Biochemist: This site mixes greasy side chains with many carboxylates, so a binder has to cover the former without stranding the latter away from water. The target is an oxidoreductase molybdopterin-binding domain-containing protein from Haloarculaceae.

Target: MASQEPIVTVEGDSEVILADTPDARDRFEWQTREFTINCHSGRKIEGRWSGFPIAPVAEAAEFPPETTHLLMTADDGYRACVDAWFGLEGFVGFVCERLTVEGGDAYALRETPRFLAPEIDSSRTIRNLSTIEAIELQPDEEARDYEAGH

Starting minibinder: NLKKKLEKIVKKLFEKYKKKYGNDDFVEKLVEKIVKFFAKEVGFDIDKIKYPGFFKNYLRRLIYKLEKKQ

Computed backbone of the complex, before any changes:
Amino acid sequence: MASQEPIVTVEGDSEVILADTPDARDRFEWQTREFTINCHSGRKIEGRWSGFPIAPVAEAAEFPPETTHLLMTADDGYRACVDAWFGLEGFVGFVCERLTVEGGDAYALRETPRFLAPEIDSSRTIRNLSTIEAIELQPDEEARDYEAGH
Amino acid sequence: NLKKKLEKIVKKLFEKYKKKYGNDDFVEKLVEKIVKFFAKEVGFDIDKIKYPGFFKNYLRRLIYKLEKKQ
């Protein structure tokens, strides 16, 4: 029976494949971190996630020095674009260890791989993450220009 | 949040220094002033700001947006 293990492709000047495998855990800093998801309703959902911090992966993918943003794409084509400096404090969660919410709404919130970070809009903590790409926005471009069309 | 605090600091220093520096070096000189101001005001050594290259890219983008509004 074929494996259905999800991967995240991280693209800088080089490409890194990130997955919950022994090799990735040895190469990148597998750890467990807590994050708060701040919903538009004002609701706060605390979660405990295991996965990889983005910075070592970005180093391995050789993000160019002119990088301004991370462009993240979900497997359904949904995109989020975040400033690289804030995004490098982020995390790719492969396992949701705990959430403070129960029931049907919690199913979507537990979907992985998930981009997590402090200090960014919850709408950019995207689930079913497929790709992280280092990009350079021109001075007159906005992050939302790269999220348009979805 | 930190993002809004940084935006306020950038705007404050932009207004303070916008007539002091020449065009060719204004953005880079202002970035250096902001980094030094941020380190001093929040008690962090500049060497402890993570990813200083990407931090400076963020600051440059904020400054360019303010220049276009002038």

Structural biologist: The binder meets it mainly through helix 3, helped by helix 1 and a loop. All these structures and outcomes are model predictions, untested by experiment.

Biochemist: Take L2→Q with G53→A. Binder L2 packs against target W85, while G53 has no steady contact. Which binds more tightly, mutant or starting design?

Structural biologist: The mutant is predicted to, and becomes the parent, our best design so far. Q2 grazes target E119, A53 rests on target P65, and binder F44 gains contact with W85. Alanine may add packing and steady helix 3, but the two mutations can't be separated.

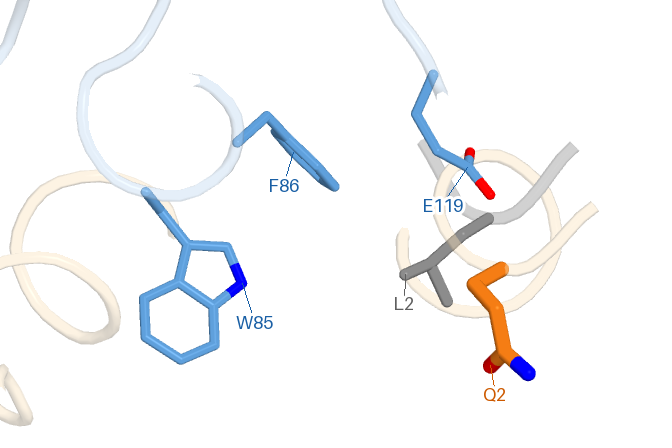
L2→Q near target W85, F86 and E119, with the old side chain gray, the new one orange and target residues blue. Only one of the repeated predictions is pictured each time, with dashes for its possible hydrogen bonds; the text counts only contacts that most of the models share.

Biochemist: L6→I, in helix 1, where leucine just brushes target F86. Keep or toss?

Structural biologist: Keep; predicted binding improves, making this the parent. Isoleucine only brushes F86 too, so the contacts don't explain the gain.

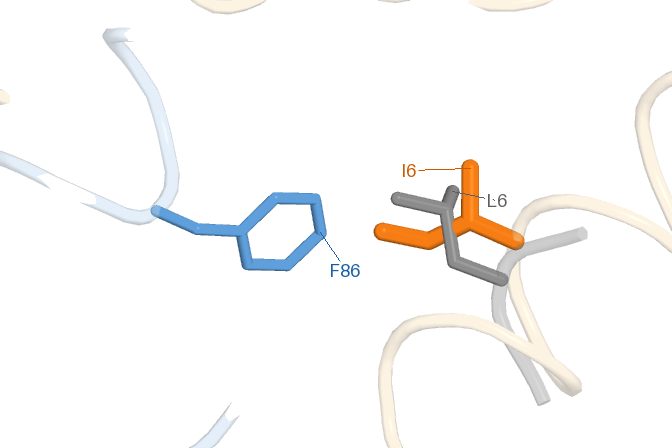
L6→I beside target F86.

Biochemist: Now Q2→M, K3→L, F54→H and F55→L. Binder Q2 and K3 hydrogen-bond to target E119, and K3 also lies against F86. F54 covers target F63, P65, T67, A84, W85 and L88, while F55 meets W85. Are mutant and parent about equal?

Structural biologist: No, the mutant is predicted to bind far worse, with no reliable placement on the target. Disturbing hydrophobic packing and polar contacts together may be too much.

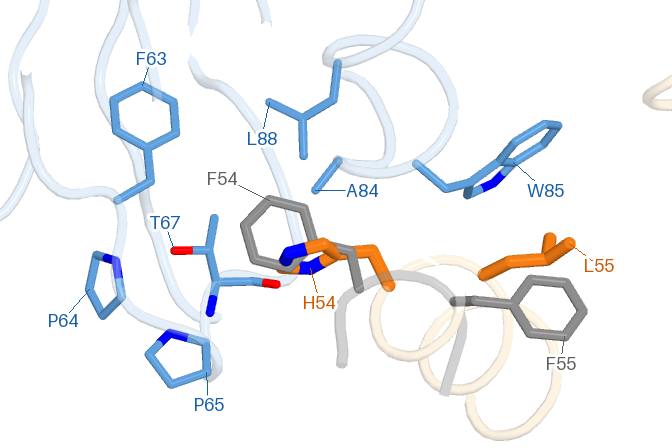
F54→H and F55→L with target F63, P65, W85 and L88.

Biochemist: Then K3→R alone, replacing that lysine against target F86 and E119. Which binds better?

Structural biologist: Neither; they look equivalent in the model, so lysine stays. Arginine keeps the F86 contact but not those to E119. A long, basic side chain seems acceptable either way.

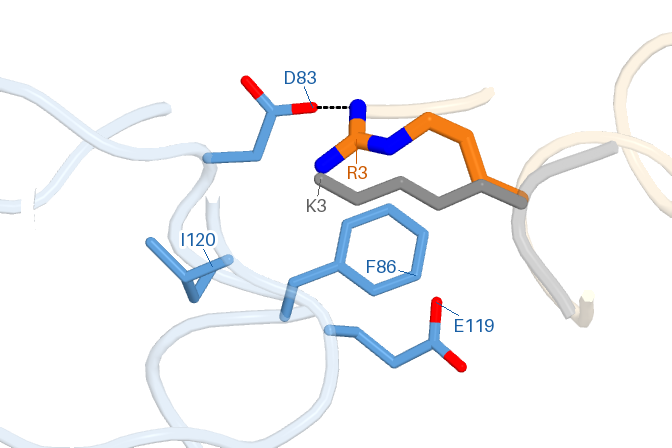
K3→R near target D83, F86 and E119.

Biochemist: R61→D and K65→N, in helix 3. R61 lies across target T68, H69 and L137 and hydrogen-bonds to the backbone of Q138 and E141. K65 skims target E142. Worth keeping?

Structural biologist: No; predicted binding is far worse, and the model finds no convincing complex. A short carboxylate probably can't replace arginine's packing, and both mutations make the binder less positive near an acidic loop.

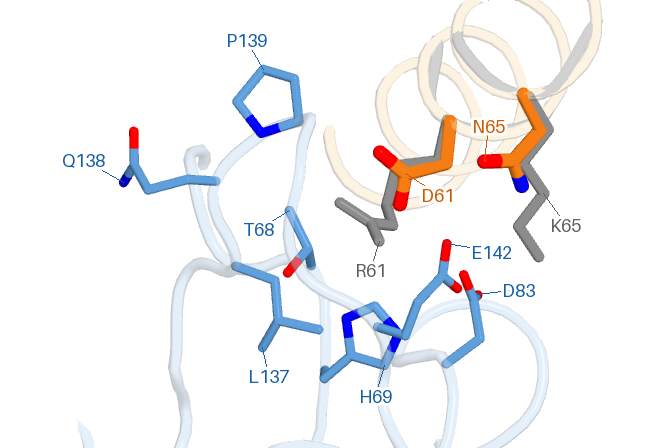
R61→D and K65→N laid onto the parent's pose, near target H69, L137 and E142.

Biochemist: K50→F and Y64→V. The loop lysine forms a salt bridge with target E59, and the tyrosine sits on target P139. I claim binding is unchanged. True?

Structural biologist: False; it is expected to weaken, so the parent stands. F50 hardly reaches target W85, and V64 hardly reaches P139. Aromatic rings pack well on proline, so the smaller valine may be the cost, though it wasn't changed alone.

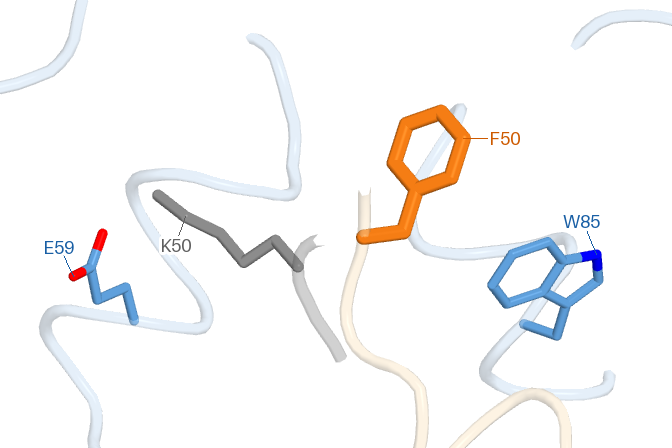
K50→F near target E59 and W85.

Biochemist: F44→K, F55→W, Y58→D and K65→D. Both phenylalanines contact target W85, Y58 packs on target D83 and F86, and K65 grazes E142. Mutant or parent?

Structural biologist: The parent, by a wide predicted margin; the mutant has no dependable pose. Charges replace two aromatic rings, and both aspartates would face target acids. Any of that could contribute.

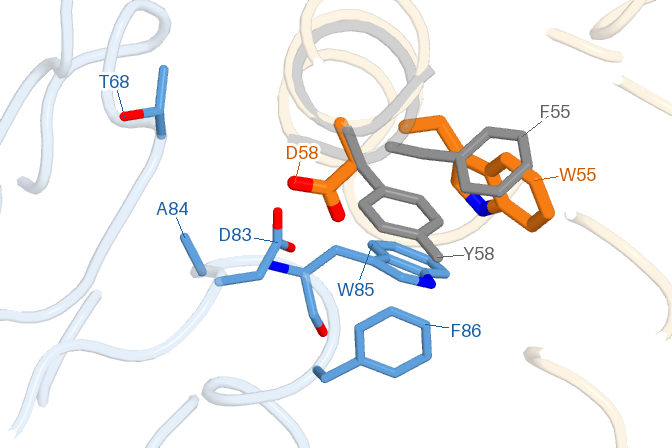
Y58→D and F55→W laid onto the parent's pose, near target D83, W85 and F86.

Biochemist: N1→Q, K29→N, K40→E and A53→S. N1 brushes target E119, the helix 2 lysines have no steady contact, and A53 rests on target P65. Keep or toss?

Structural biologist: Either; predicted binding is unaffected, and the parent remains. Q1 still brushes E119, and N29 and E40 stay off the target. Serine keeps the P65 packing and hydrogen-bonds to its backbone, perhaps gaining little over bonding to water.

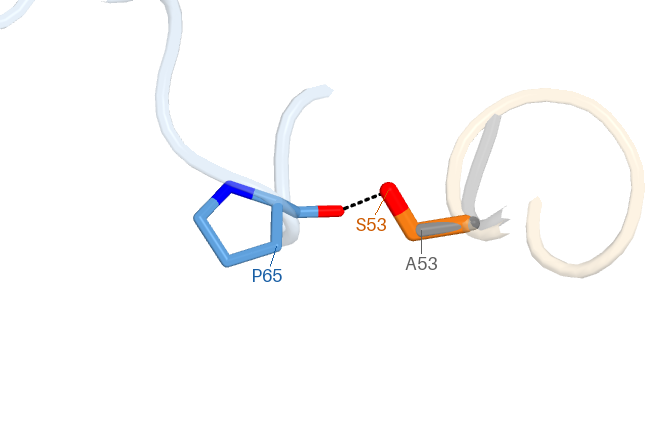
A53→S beside target P65.

Biochemist: K50→D and A53→V, changing the partners of target E59 and P65. Is it true that they make little difference?

Structural biologist: No, the model has binding worsen, so we drop them. D50 has no steady contact. V53 still meets P65, but neighboring binder F54 loses target A84 and W85. Branched valine may sit awkwardly in this helix, although the aspartate could also matter.

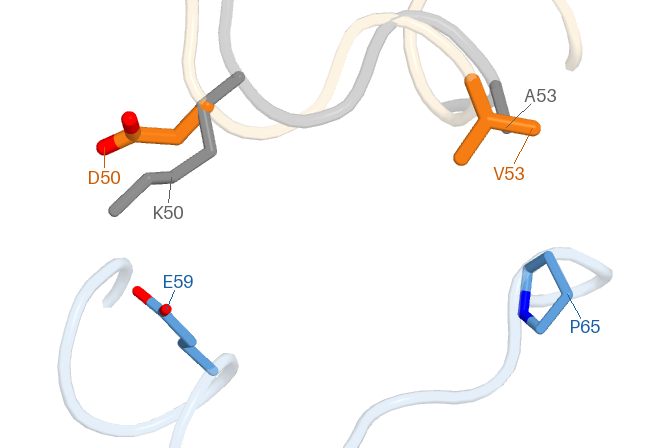
A53→V and K50→D with target P65 and E59.

Biochemist: F55→N alone, where the helix 3 ring packs against target W85. Which binds more tightly?

Structural biologist: The parent is predicted to, by far, and the mutant can't be placed with confidence. Small, polar asparagine presumably fails to cover the tryptophan, and may also loosen the binder's own packing.

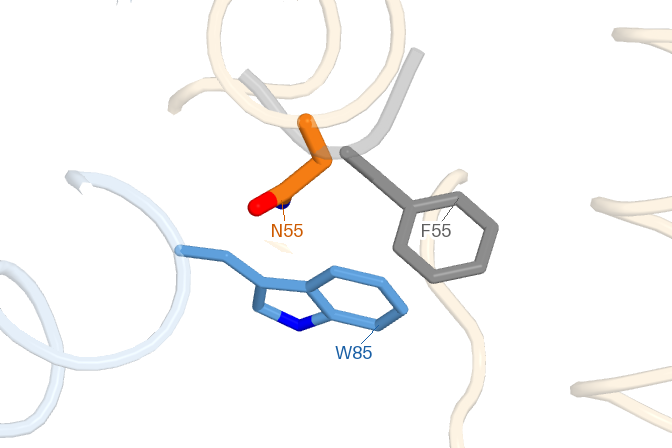
F55→N beside target W85.

Biochemist: K3→R, K20→E, R61→M and K68→R. K3 contacts target F86 and E119. R61 has its packing on target T68, H69 and L137, plus its hydrogen bonds. Neither K20 nor K68 makes steady contact. Keep or toss?

Structural biologist: Keep; computed binding improves, and this is the new parent. R3 now forms a salt bridge with target D83, while E20 stays off the target. M61 retains the packing without the hydrogen bonds. R68 hydrogen-bonds to the backbone of target P139, packs on D140 and pairs with E142. That added grip is a plausible cause, but it isn't isolated, and K3→R alone was neutral.

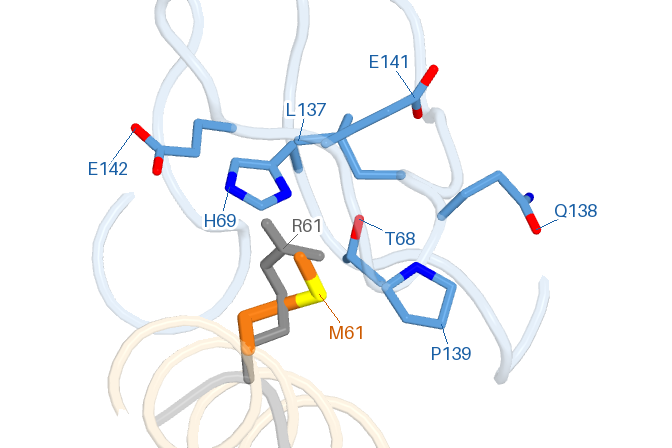
R61→M near target T68, H69, L137 and E141.

Biochemist: F44→V and Y64→M, replacing the rings on target W85 and P139. About equal to the parent: true or false?

Structural biologist: False; predicted binding is far worse, so both rings stay. M64 still packs on P139, but V44 has no steady contact, and binder Q2 and R3 lose backbone hydrogen bonds to target E119. Valine may be too short to reach W85, though methionine could share the blame.

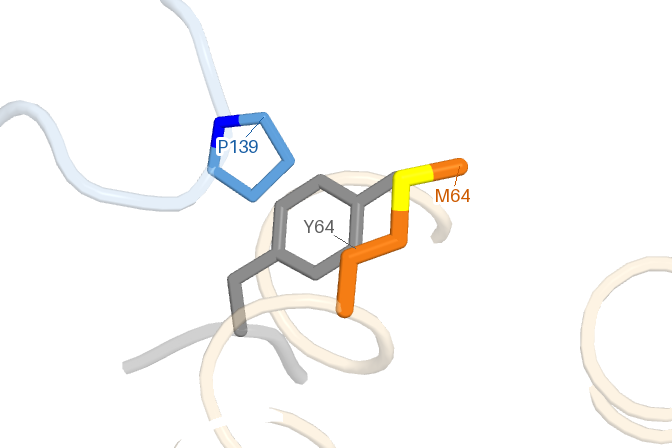
Y64→M beside target P139.

Biochemist: F54→L. In this parent, the ring touches target P65, T67 and L88. Which version binds better?

Structural biologist: Neither, as modelled, so phenylalanine remains. Leucine keeps T67 and L88 but loses P65, while binder Y51 picks up target A55 and E59. Hydrophobic bulk seems sufficient here.

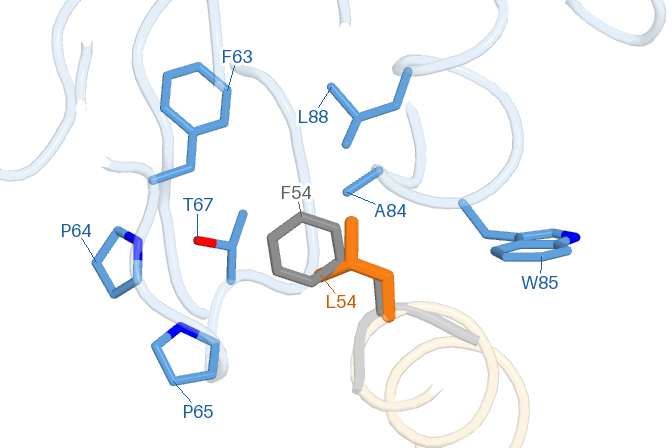
F54→L among target P65, T67, W85 and L88.

Biochemist: Y51→L and Y58→F. The loop tyrosine packs on target L88, and Y58 on target D83, W85 and F86. Do we keep them?

Structural biologist: No; binding is predicted to worsen greatly, with no trustworthy pose. Both hydroxyls go, along with one ring. Lost shape or polarity could matter, but the parent's contacts don't single out either position.

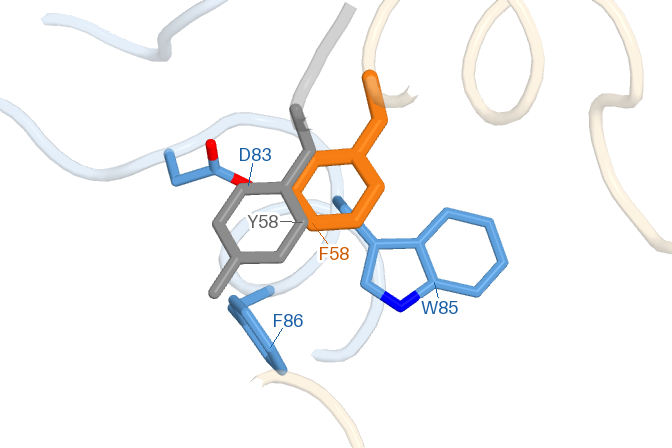
Y58→F near target D83, W85 and F86.

Biochemist: I49→M and K50→E. Loop residue I49 touches target W85, and K50 pairs with target E59. Suppose I say binding is about equal?

Structural biologist: True, in the prediction, and the parent stays. M49 keeps the W85 contact, while E50 puts like charges close together. Binder F54 regains target A84 and W85, which might compensate. The salt bridge looks dispensable, so its loss alone may not explain the earlier setbacks involving K50.

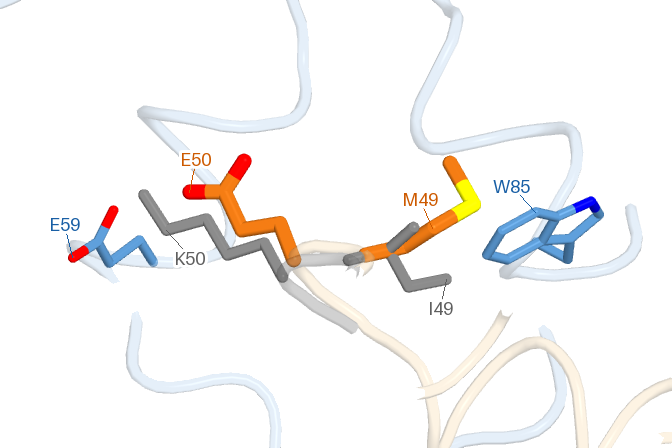
K50→E and I49→M near target E59 and W85.

Biochemist: E20→Q, at a helix 1 position with no steady target contact. Mutant or parent?

Structural biologist: They are predicted to be equivalent, so glutamate stays. Glutamine makes no steady contact either, and charge so far from the interface probably matters little.

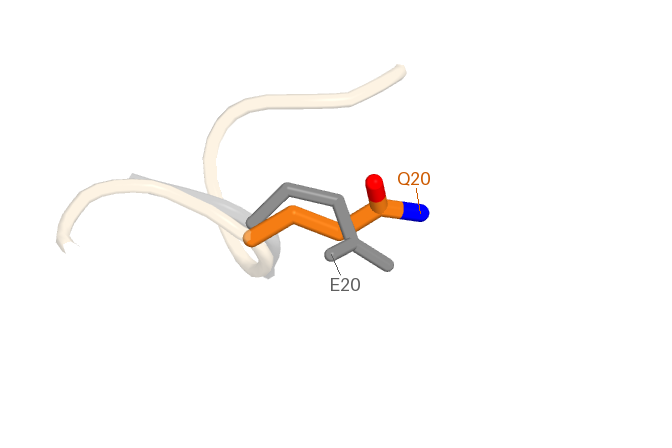
E20→Q, with no target residue close enough to draw.

Biochemist: Which design is best overall?

Structural biologist: The one carrying L2→Q, K3→R, L6→I, K20→E, G53→A, R61→M and K68→R. It is predicted to bind far better than the starting design, with a confidently modelled interface.

Final minibinder: NQRKKIEKIVKKLFEKYKKEYGNDDFVEKLVEKIVKFFAKEVGFDIDKIKYPAFFKNYLRMLIYKLERKQ

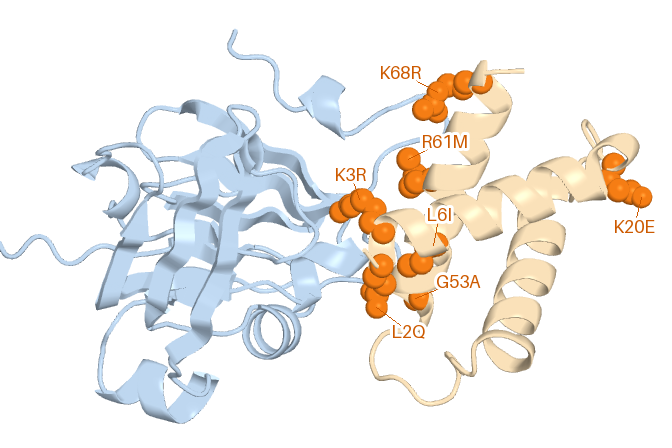
The final complex, target pale blue and binder pale orange, with side chains that differ from the start as orange spheres.

Biochemist: So what does this target want from a binder?

Structural biologist: The predictions favor large hydrophobic side chains around target W85, F86 and L88, supplied by binder F44, I49, Y51, F54, F55 and Y58. F55 has the clearest individual evidence, while position 54 also accepts leucine. They favor a small residue at 53 against target P65, a long one at 61 across target T68, H69 and L137, and tyrosine at 64 on target P139.

Polar contacts frame that patch. Binder N57 hydrogen-bonds to the backbone of target P65 and T67 in both the starting and final designs, though it was never varied. Q2 and R3 hold target E119, and arginines 3 and 68 pair with target D83 and E142.

The models argue against a small polar residue at 55. More tentatively, since these mutations came in groups, they disfavor valine at 44, 53 or 64, replacing tyrosines 51 and 58 together, and aspartate at 58 or 61, close to the target's own acids.